The target was a fungal glutamyl-tRNA synthetase, from leotiomyceta, and the sequence used may be a single domain of it. The site was a mostly helical surface where aromatic and aliphatic side chains lay among many arginines and lysines.

Target sequence: MADILPPLPAEYARGLELIDAAHAQDSRTAEGPDGTTIPYELKYAQKMTKWLARLCPEASPVLQLACRAQHFRRWEIPRSSYPMTRPGYLTWRAKLKAQAASQVAELLASPEIQPPIPEEARSRIAALIRKENLKADEETQVLEDAACLVFLDDQFDDFESKSDLDEAKMIGILQKTWGKMGEKGRQLALEMNHSDRAKELIGKALAG

Starting binder, an acidic 77-residue miniprotein: MDDFSGSSDELFDFLFERLEEEMYEEGFDIDELFEVWDEHPDELDVLFDALLFSDDDDAEEIVDILVEIFMTLLRNR

Modelled complex:
Amino acid sequence: MADILPPLPAEYARGLELIDAAHAQDSRTAEGPDGTTIPYELKYAQKMTKWLARLCPEASPVLQLACRAQHFRRWEIPRSSYPMTRPGYLTWRAKLKAQAASQVAELLASPEIQPPIPEEARSRIAALIRKENLKADEETQVLEDAACLVFLDDQFDDFESKSDLDEAKMIGILQKTWGKMGEKGRQLALEMNHSDRAKELIGKALAG
Amino acid sequence: MDDFSGSSDELFDFLFERLEEEMYEEGFDIDELFEVWDEHPDELDVLFDALLFSDDDDAEEIVDILVEIFMTLLRNR
């Protein structure tokens, strides 16, 4: 049974709808319920929200919207927009975060949202999307944990089964992923329903 | 770059040089690499942050892991 987040005030619920409508414009698809398809970024936003509920059951409306808006319109800036160099990669990552923060802040200022979401809240949502002060900001850490949990829950087993990486390298990946998470994220990763193989690898990574 | 100065900065150079070599040997081009990156954005965000920006000093092993990740994704398209 999935955990439930606190209900959103009306203006924030409307903001969530606008964020989801924007995600729904992603031409990429993912598998939805009953074999249907849904836009890829909408599915990703749903997965992030699921883990937010477990990480932070009292999540404020601000954090709920920041979480829902992760990867906002990232398809607009494909990796090919920047060269395969260190400066190209770093500029691409910075552009993704800056554009998402700016576009979401502008979206949440829409006159369609009544009563208005306060400017302070919109600014805080933008700051969370940019991951400002990661090491000092507990809510930014929650969002980082959620991303790691989506990877571990949704993608790790498939990757492990297809790769030629030896066991030591798989353990290394897990150790470094663990290092990115806070205490709550790590606990949820241990409680997660892993395959028998993933449980074995995680056990070895934590023993080392 | 005159000396090995830090794991993160040197890892990008090693990674991209090694990846270009491996891709050339198997007949993959840069456009396919960009497509793979855009097809697997969530995995690659997490893996890159975890491996490339960690405090780990083992640059060669990290490069080997990242090269194999990309080659796995390319081979399984």

All structures and binding outcomes described here were computed predictions, and none was measured. The binder's second helix ran across the site, with its first helix near target M84 and R86 and its third near target F159 and I173. Each round mutated the best design so far and was compared with it.

Round 1 changed the binder from E to M at position 43, where the glutamate had lain against target F151 and Q155. The mutation was expected to help and was carried forward. Methionine kept those neighbors and reached target F159, while binder V46 gained contact with target A147 and C148, and binder D45 paired with target R93. A nonpolar chain probably suited the phenylalanine rings better than a partly buried carboxylate.

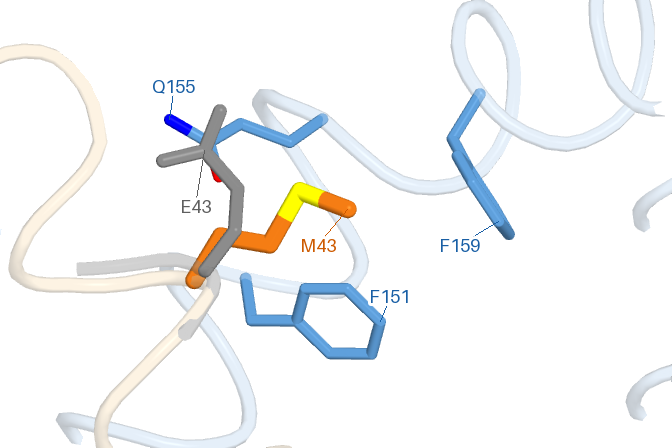
E to M at position 43 beside target F151, Q155 and F159, with the old side chain gray, the new one orange and target residues blue. The close-ups each come from a single predicted structure, whose polar contacts are dashed; the discussion ignores those that don't recur across predictions.

Round 2 combined F to I at position 34, F to D at position 53 and I to M at position 69. Binder F34 had touched target R79, S80 and M84, F53 had covered target Y89 and L90, and I69 had met target F159. The variant was predicted to bind far worse. I34 lost R79, M69 kept F159, and D53 made no lasting contact. Replacing a ring with a charge beside a hydrophobic patch may have been costly, though this was not tested alone.

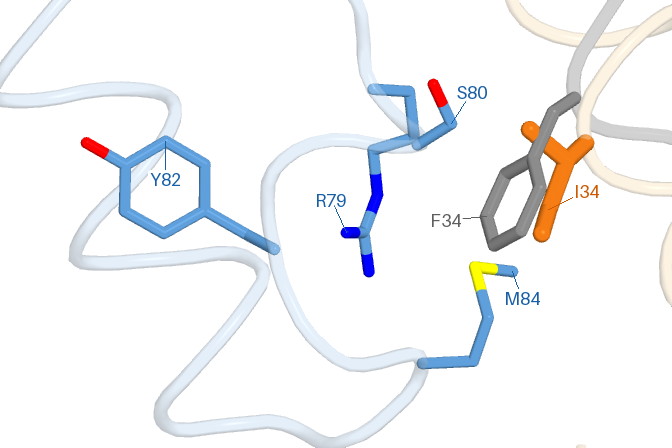
F to I at position 34, with target R79, S80, Y82 and M84.

Round 3 introduced L to Q at position 33, L to V at position 51 and E to D at position 68. The leucines had touched target M84 and K176, respectively, and the glutamate had lain by target L165 and hydrogen-bonded to the backbone of target D164. A weaker binder was expected. Q33 and V51 kept their partners, while D68 traded the hydrogen bond for a salt bridge to target K169. Poorer nonpolar packing may have outweighed the new charge pair.

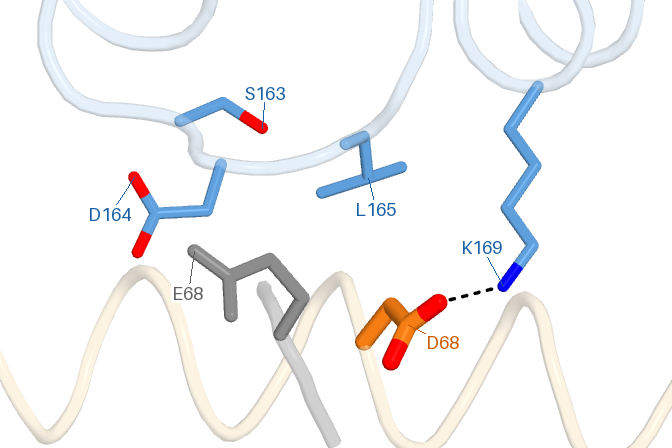
E to D at position 68, with target S163, D164, L165 and K169.

In round 4, the mutations were L to N at position 47, F to Q at position 48 and I to L at position 69. The original residues had rested on target F151, Y89 and F159, respectively. By the model, this variant was much less likely to bind. It could not be placed reliably on the target, perhaps because adjacent hydrophobic residues in the central helix had both become polar.

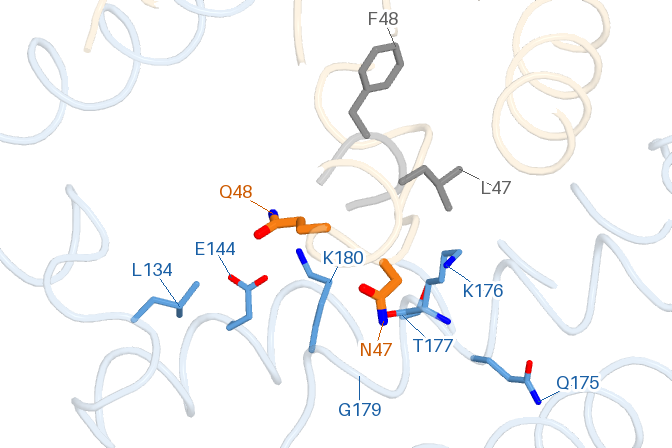
L to N at position 47 and F to Q at position 48, overlaid on the earlier design's pose, with target residues including E144, K176, T177 and K180.

Round 5 tested F to L at position 12, F to H at position 34 and F to Y at position 48. Binder F12 had contacted target R86 and Y89, F34 target R79, S80 and M84, and F48 target Y89. Together the mutations were expected to hurt. L12 and Y48 retained their partners, H34 lost R79, and binder F53 slipped off target L90. The fit around Y89 may have loosened, but the individual effects could not be separated.

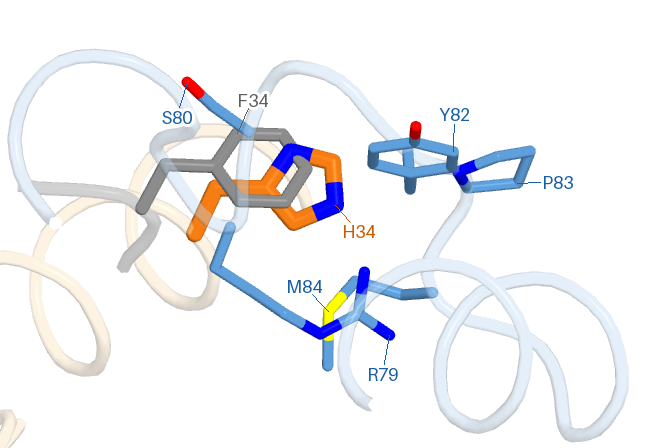
F to H at position 34, with target R79, S80, Y82, P83 and M84.

Round 6 brought L to I at position 47, F to H at position 48 and R to A at position 75. L47 and F48 had sat on target F151 and Y89, whereas R75 had only grazed target D164. Predicted binding was far worse, and no dependable bound structure emerged. As in round 4, positions 47 and 48 had changed together, suggesting that this pair was sensitive to shape or polarity.

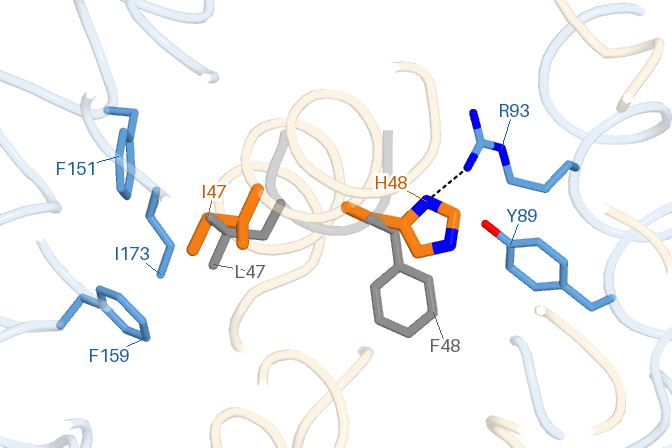
L to I at position 47 and F to H at position 48, with target Y89, R93, F151, F159 and I173.

Round 7 comprised D to S at position 38, D to G at position 45 and V to I at position 46. Binder D38 had hydrogen-bonded to the backbone of target R79, D45 had engaged target H71, R74 and R93, and V46 had fitted against target A147, C148 and F151. The result was expected to be a much weaker binder, with its placement uncertain. Lost polar contacts, a helix-weakening glycine and crowding at position 46 were all plausible causes.

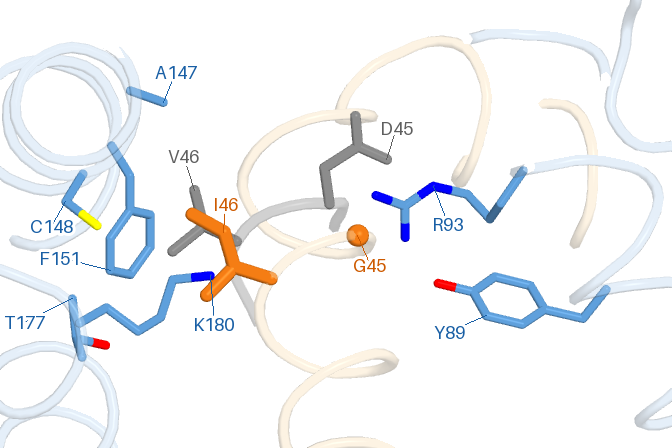
D to G at position 45 and V to I at position 46, superposed on the earlier design's pose, with target residues including R93, A147, C148 and F151.

Round 8 joined F to Q at position 12, E to D at position 39 and M to K at position 43. F12 had leaned on target R86 and Y89, E39 had brushed target Y40, and M43 had contacted target F151, Q155 and F159. The model judged binding much less likely and settled on no clear pose. Lysine returned a charge to the aromatic patch of round 1, a likely contributor.

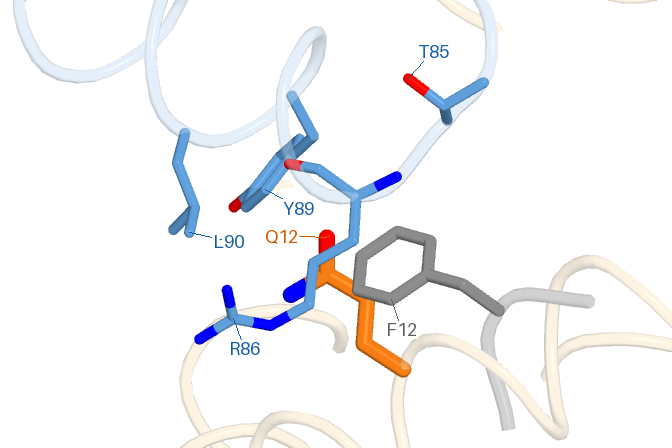
F to Q at position 12, with target T85, R86, Y89 and L90.

Round 9 made D to Y at position 9, P to F at position 41 and E to S at position 68. Binder D9 had formed a salt bridge with target R86, P41 had touched target Y40 and R74, and E68 had bonded to the backbone of target D164, close to its negative charge. This variant was predicted to bind better and became the best design so far. Y9 lay against R86, F41 reached target H71, R74, W92 and L96, and S68 touched target L165 and K169. Filling a partly aromatic recess and relieving charge repulsion could both have contributed, but no mutation was isolated.

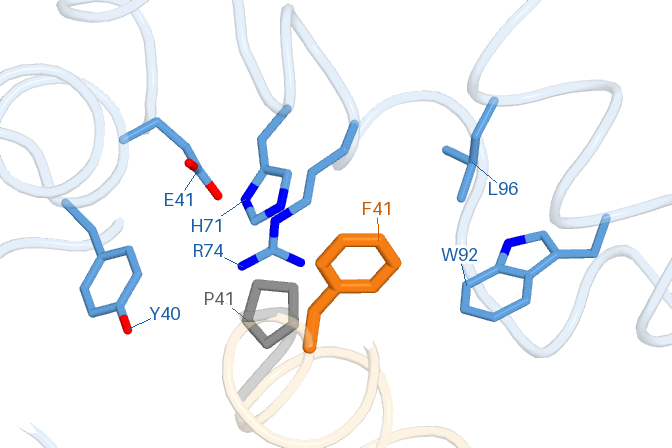
P to F at position 41, with target Y40, E41, H71, R74, W92 and L96.

Round 10 tried D to E at position 2, W to M at position 37 and D to P at position 42. Binder D2 had no persistent partner, and W37 had contacted target R79, M84, Y89 and W92. D42 had hydrogen-bonded to target Y40, H71 and Q155 and paired with target R74. The set was expected to hurt greatly, and it yielded no trustworthy complex. Proline could not supply that polar network and may also have distorted the helix.

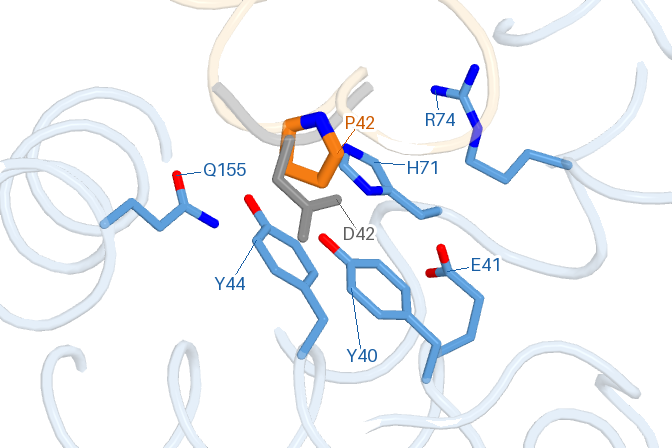
D to P at position 42, with target Y40, E41, Y44, H71, R74 and Q155.

Round 11 involved M to F at position 43, L to F at position 47 and F to M at position 48. M43 had touched target F151 and F159, L47 target F151 and I173, and F48 target Y89. A far weaker binder was predicted. F43 and M48 kept their partners, but F47 and binder V46 both lost F151. The added rings may have been too bulky for the helix to sit closely.

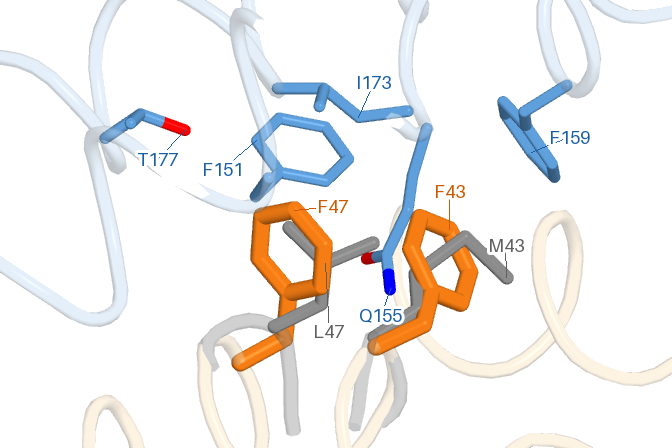
M to F at position 43 and L to F at position 47, with target F151, Q155, F159, I173 and T177.

Round 12 applied F to Q at position 12, D to E at position 57 and S to W at position 68. F12 had lain on target R86 and Y89, D57 had no regular contact, and S68 had met target L165 and K169. Binding was less likely, by the model. Q12 kept its neighbors and W68 spread across target F159, S163, D166, K169 and M170, but binder R75 lost its salt bridge to target D164. The broader contact may not have repaid that loss or the missing ring at position 12.

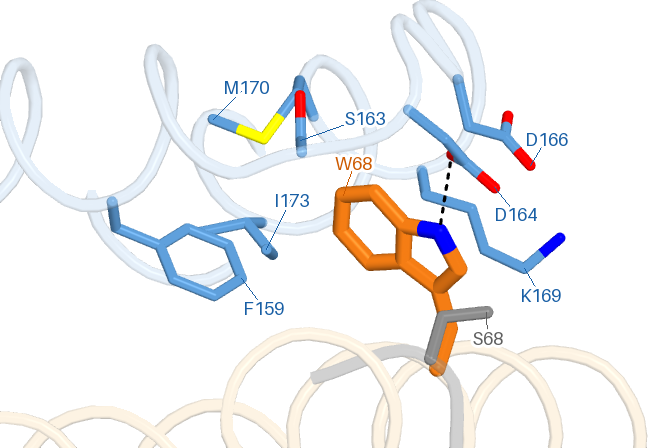
S to W at position 68, with target F159, S163, D164, D166, K169, M170 and I173.

Round 13 grouped F to Y at position 12, L to M at position 51 and I to M at position 65. Previously, F12 had touched target R86 and Y89, L51 target K176, and I65 target K169 and I173. Predicted binding was about the same, so none was adopted. Y12 added target L90, M51 added I173, and M65 exchanged K169 for target G172. These conservative replacements probably offered equivalent packing.

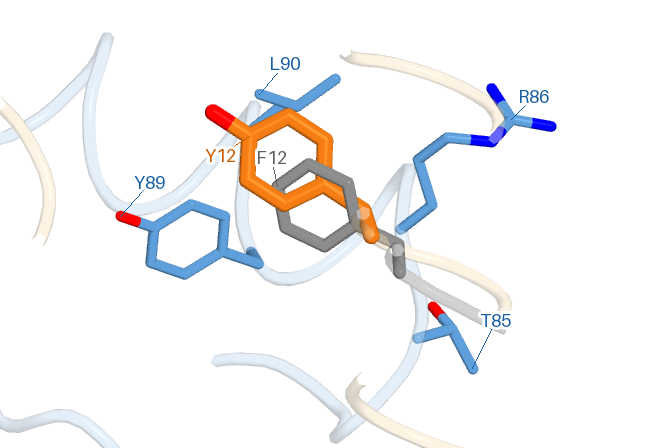
F to Y at position 12, with target T85, R86, Y89 and L90.

Round 14 made only W to M at position 37, where the indole had sat among target R79, M84, Y89 and W92. The variant was predicted to bind worse. Methionine lost W92 while keeping the rest, suggesting that the broad ring was needed to span this pocket. The penalty was milder than in round 10, which pointed to an additional cost there, probably from the proline.

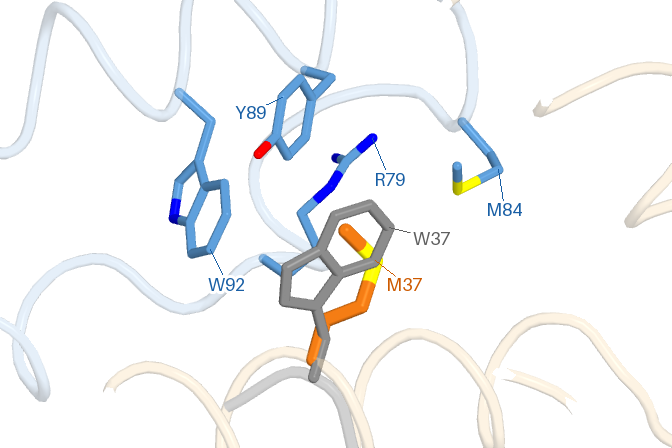
W to M at position 37, with target R79, M84, Y89 and W92.

Round 15 examined M to I at position 43, whose methionine had contacted target F151 and F159. This was expected neither to help nor to hurt, and methionine stayed. Isoleucine touched F151 and target Q155 but not F159. The benefit in round 1 therefore probably came from replacing a charge with a nonpolar side chain, more than from reaching F159.

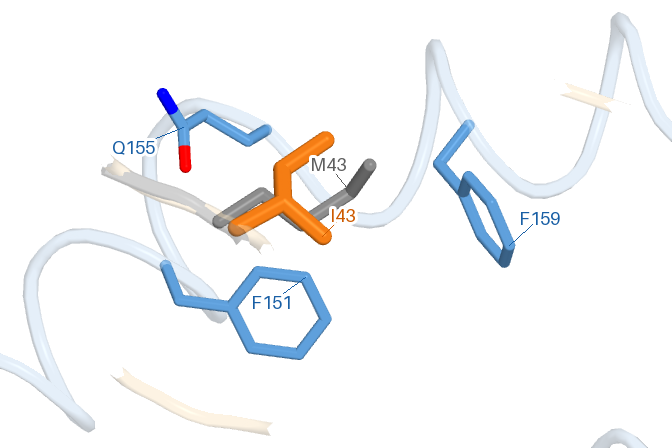
M to I at position 43, with target F151, Q155 and F159.

Round 16 combined M to V at position 43, D to T at position 45 and A to D at position 50. M43 had lain on target F151 and F159, D45 had paired with target R93, and A50 had touched target K176. The design was expected to be a weaker binder. V43 had the same partners as the isoleucine, T45 made only glancing contacts, and D50 formed a salt bridge with target K180. That new pair apparently did not make up for the lost R93 bridge or the smaller residue at 43.

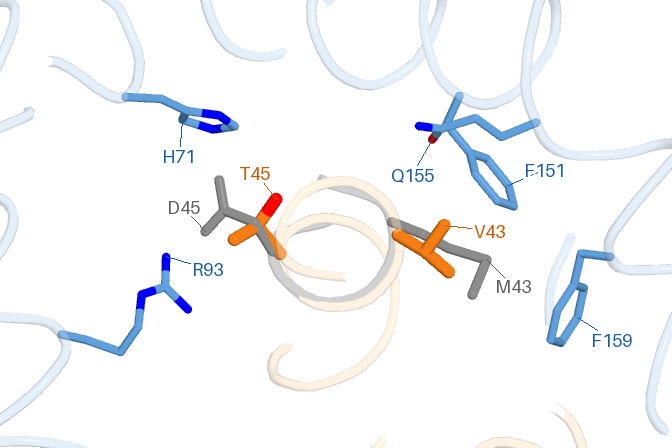
M to V at position 43 and D to T at position 45, with target H71, R93, F151, Q155 and F159.

Round 17 tested F to A at position 34, removing a ring that had covered target R79, S80 and M84. By the model, binding was about as likely as before, and the mutation was not kept. Alanine still touched R79 and S80. The ring seemed dispensable, which suggested that the setbacks in rounds 2 and 5 arose mainly from the accompanying mutations.

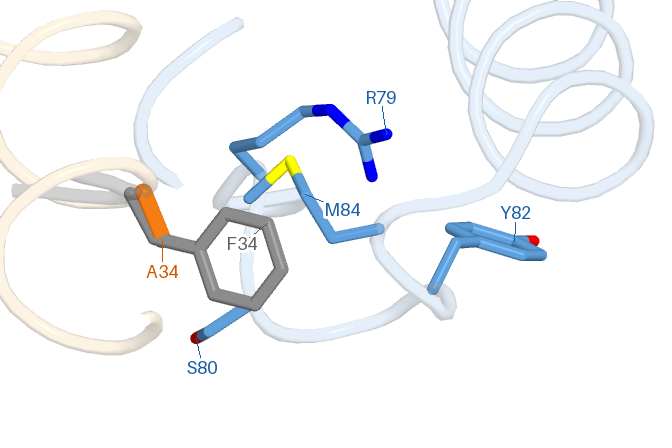
F to A at position 34, with target R79, S80, Y82 and M84.

Round 18 changed D to R at position 57, a binder loop residue with no stable target contact. No real change in binding was expected, and aspartate was retained. Arginine likewise found no partner, which probably explained why reversing the charge mattered so little.

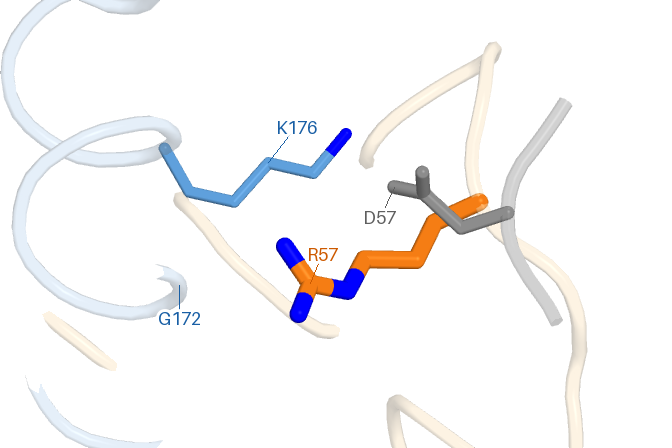
D to R at position 57, with target G172 and K176.

The best design overall was that of round 9, carrying D to Y at position 9, P to F at position 41, E to M at position 43 and E to S at position 68. It had a confidently modelled interface and was predicted to bind far better than the starting design.

Final sequence: MDDFSGSSYELFDFLFERLEEEMYEEGFDIDELFEVWDEHFDMLDVLFDALLFSDDDDAEEIVDILVSIFMTLLRNR

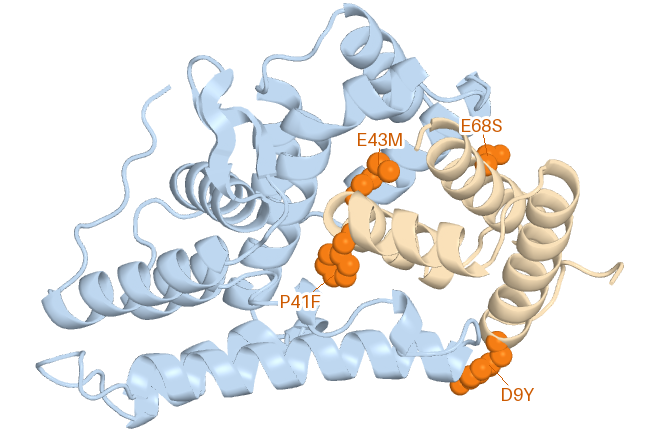
The whole final complex, with the target pale blue, the binder pale orange and side chains that differ from the start as orange spheres.

Overall, the predictions favored a binder whose central helix carried the interface with closely fitted nonpolar side chains. Single mutations gave the firmest guidance: tryptophan rather than methionine at position 37, reaching target W92, and methionine or isoleucine rather than glutamate at 43, against target F151. Combined mutations supported, less directly, phenylalanine at 41 near target W92 and L96, valine at 46 and leucine at 47 on target F151, and aromatic residues at 12, 48 and 53 around target Y89. They also favored keeping aspartates at 38, 42 and 45, facing the target's R79 backbone, H71, R74 and R93. Tyrosine at 9 and a small, neutral residue at 68 accompanied a predicted gain, while position 34 tolerated alanine and position 57 a charge reversal. The changes to avoid, by these predictions, were charges against the aromatic patches, polar residues at 47 and 48, added bulk around target F151, and glycine or proline in place of the central helix's aspartates.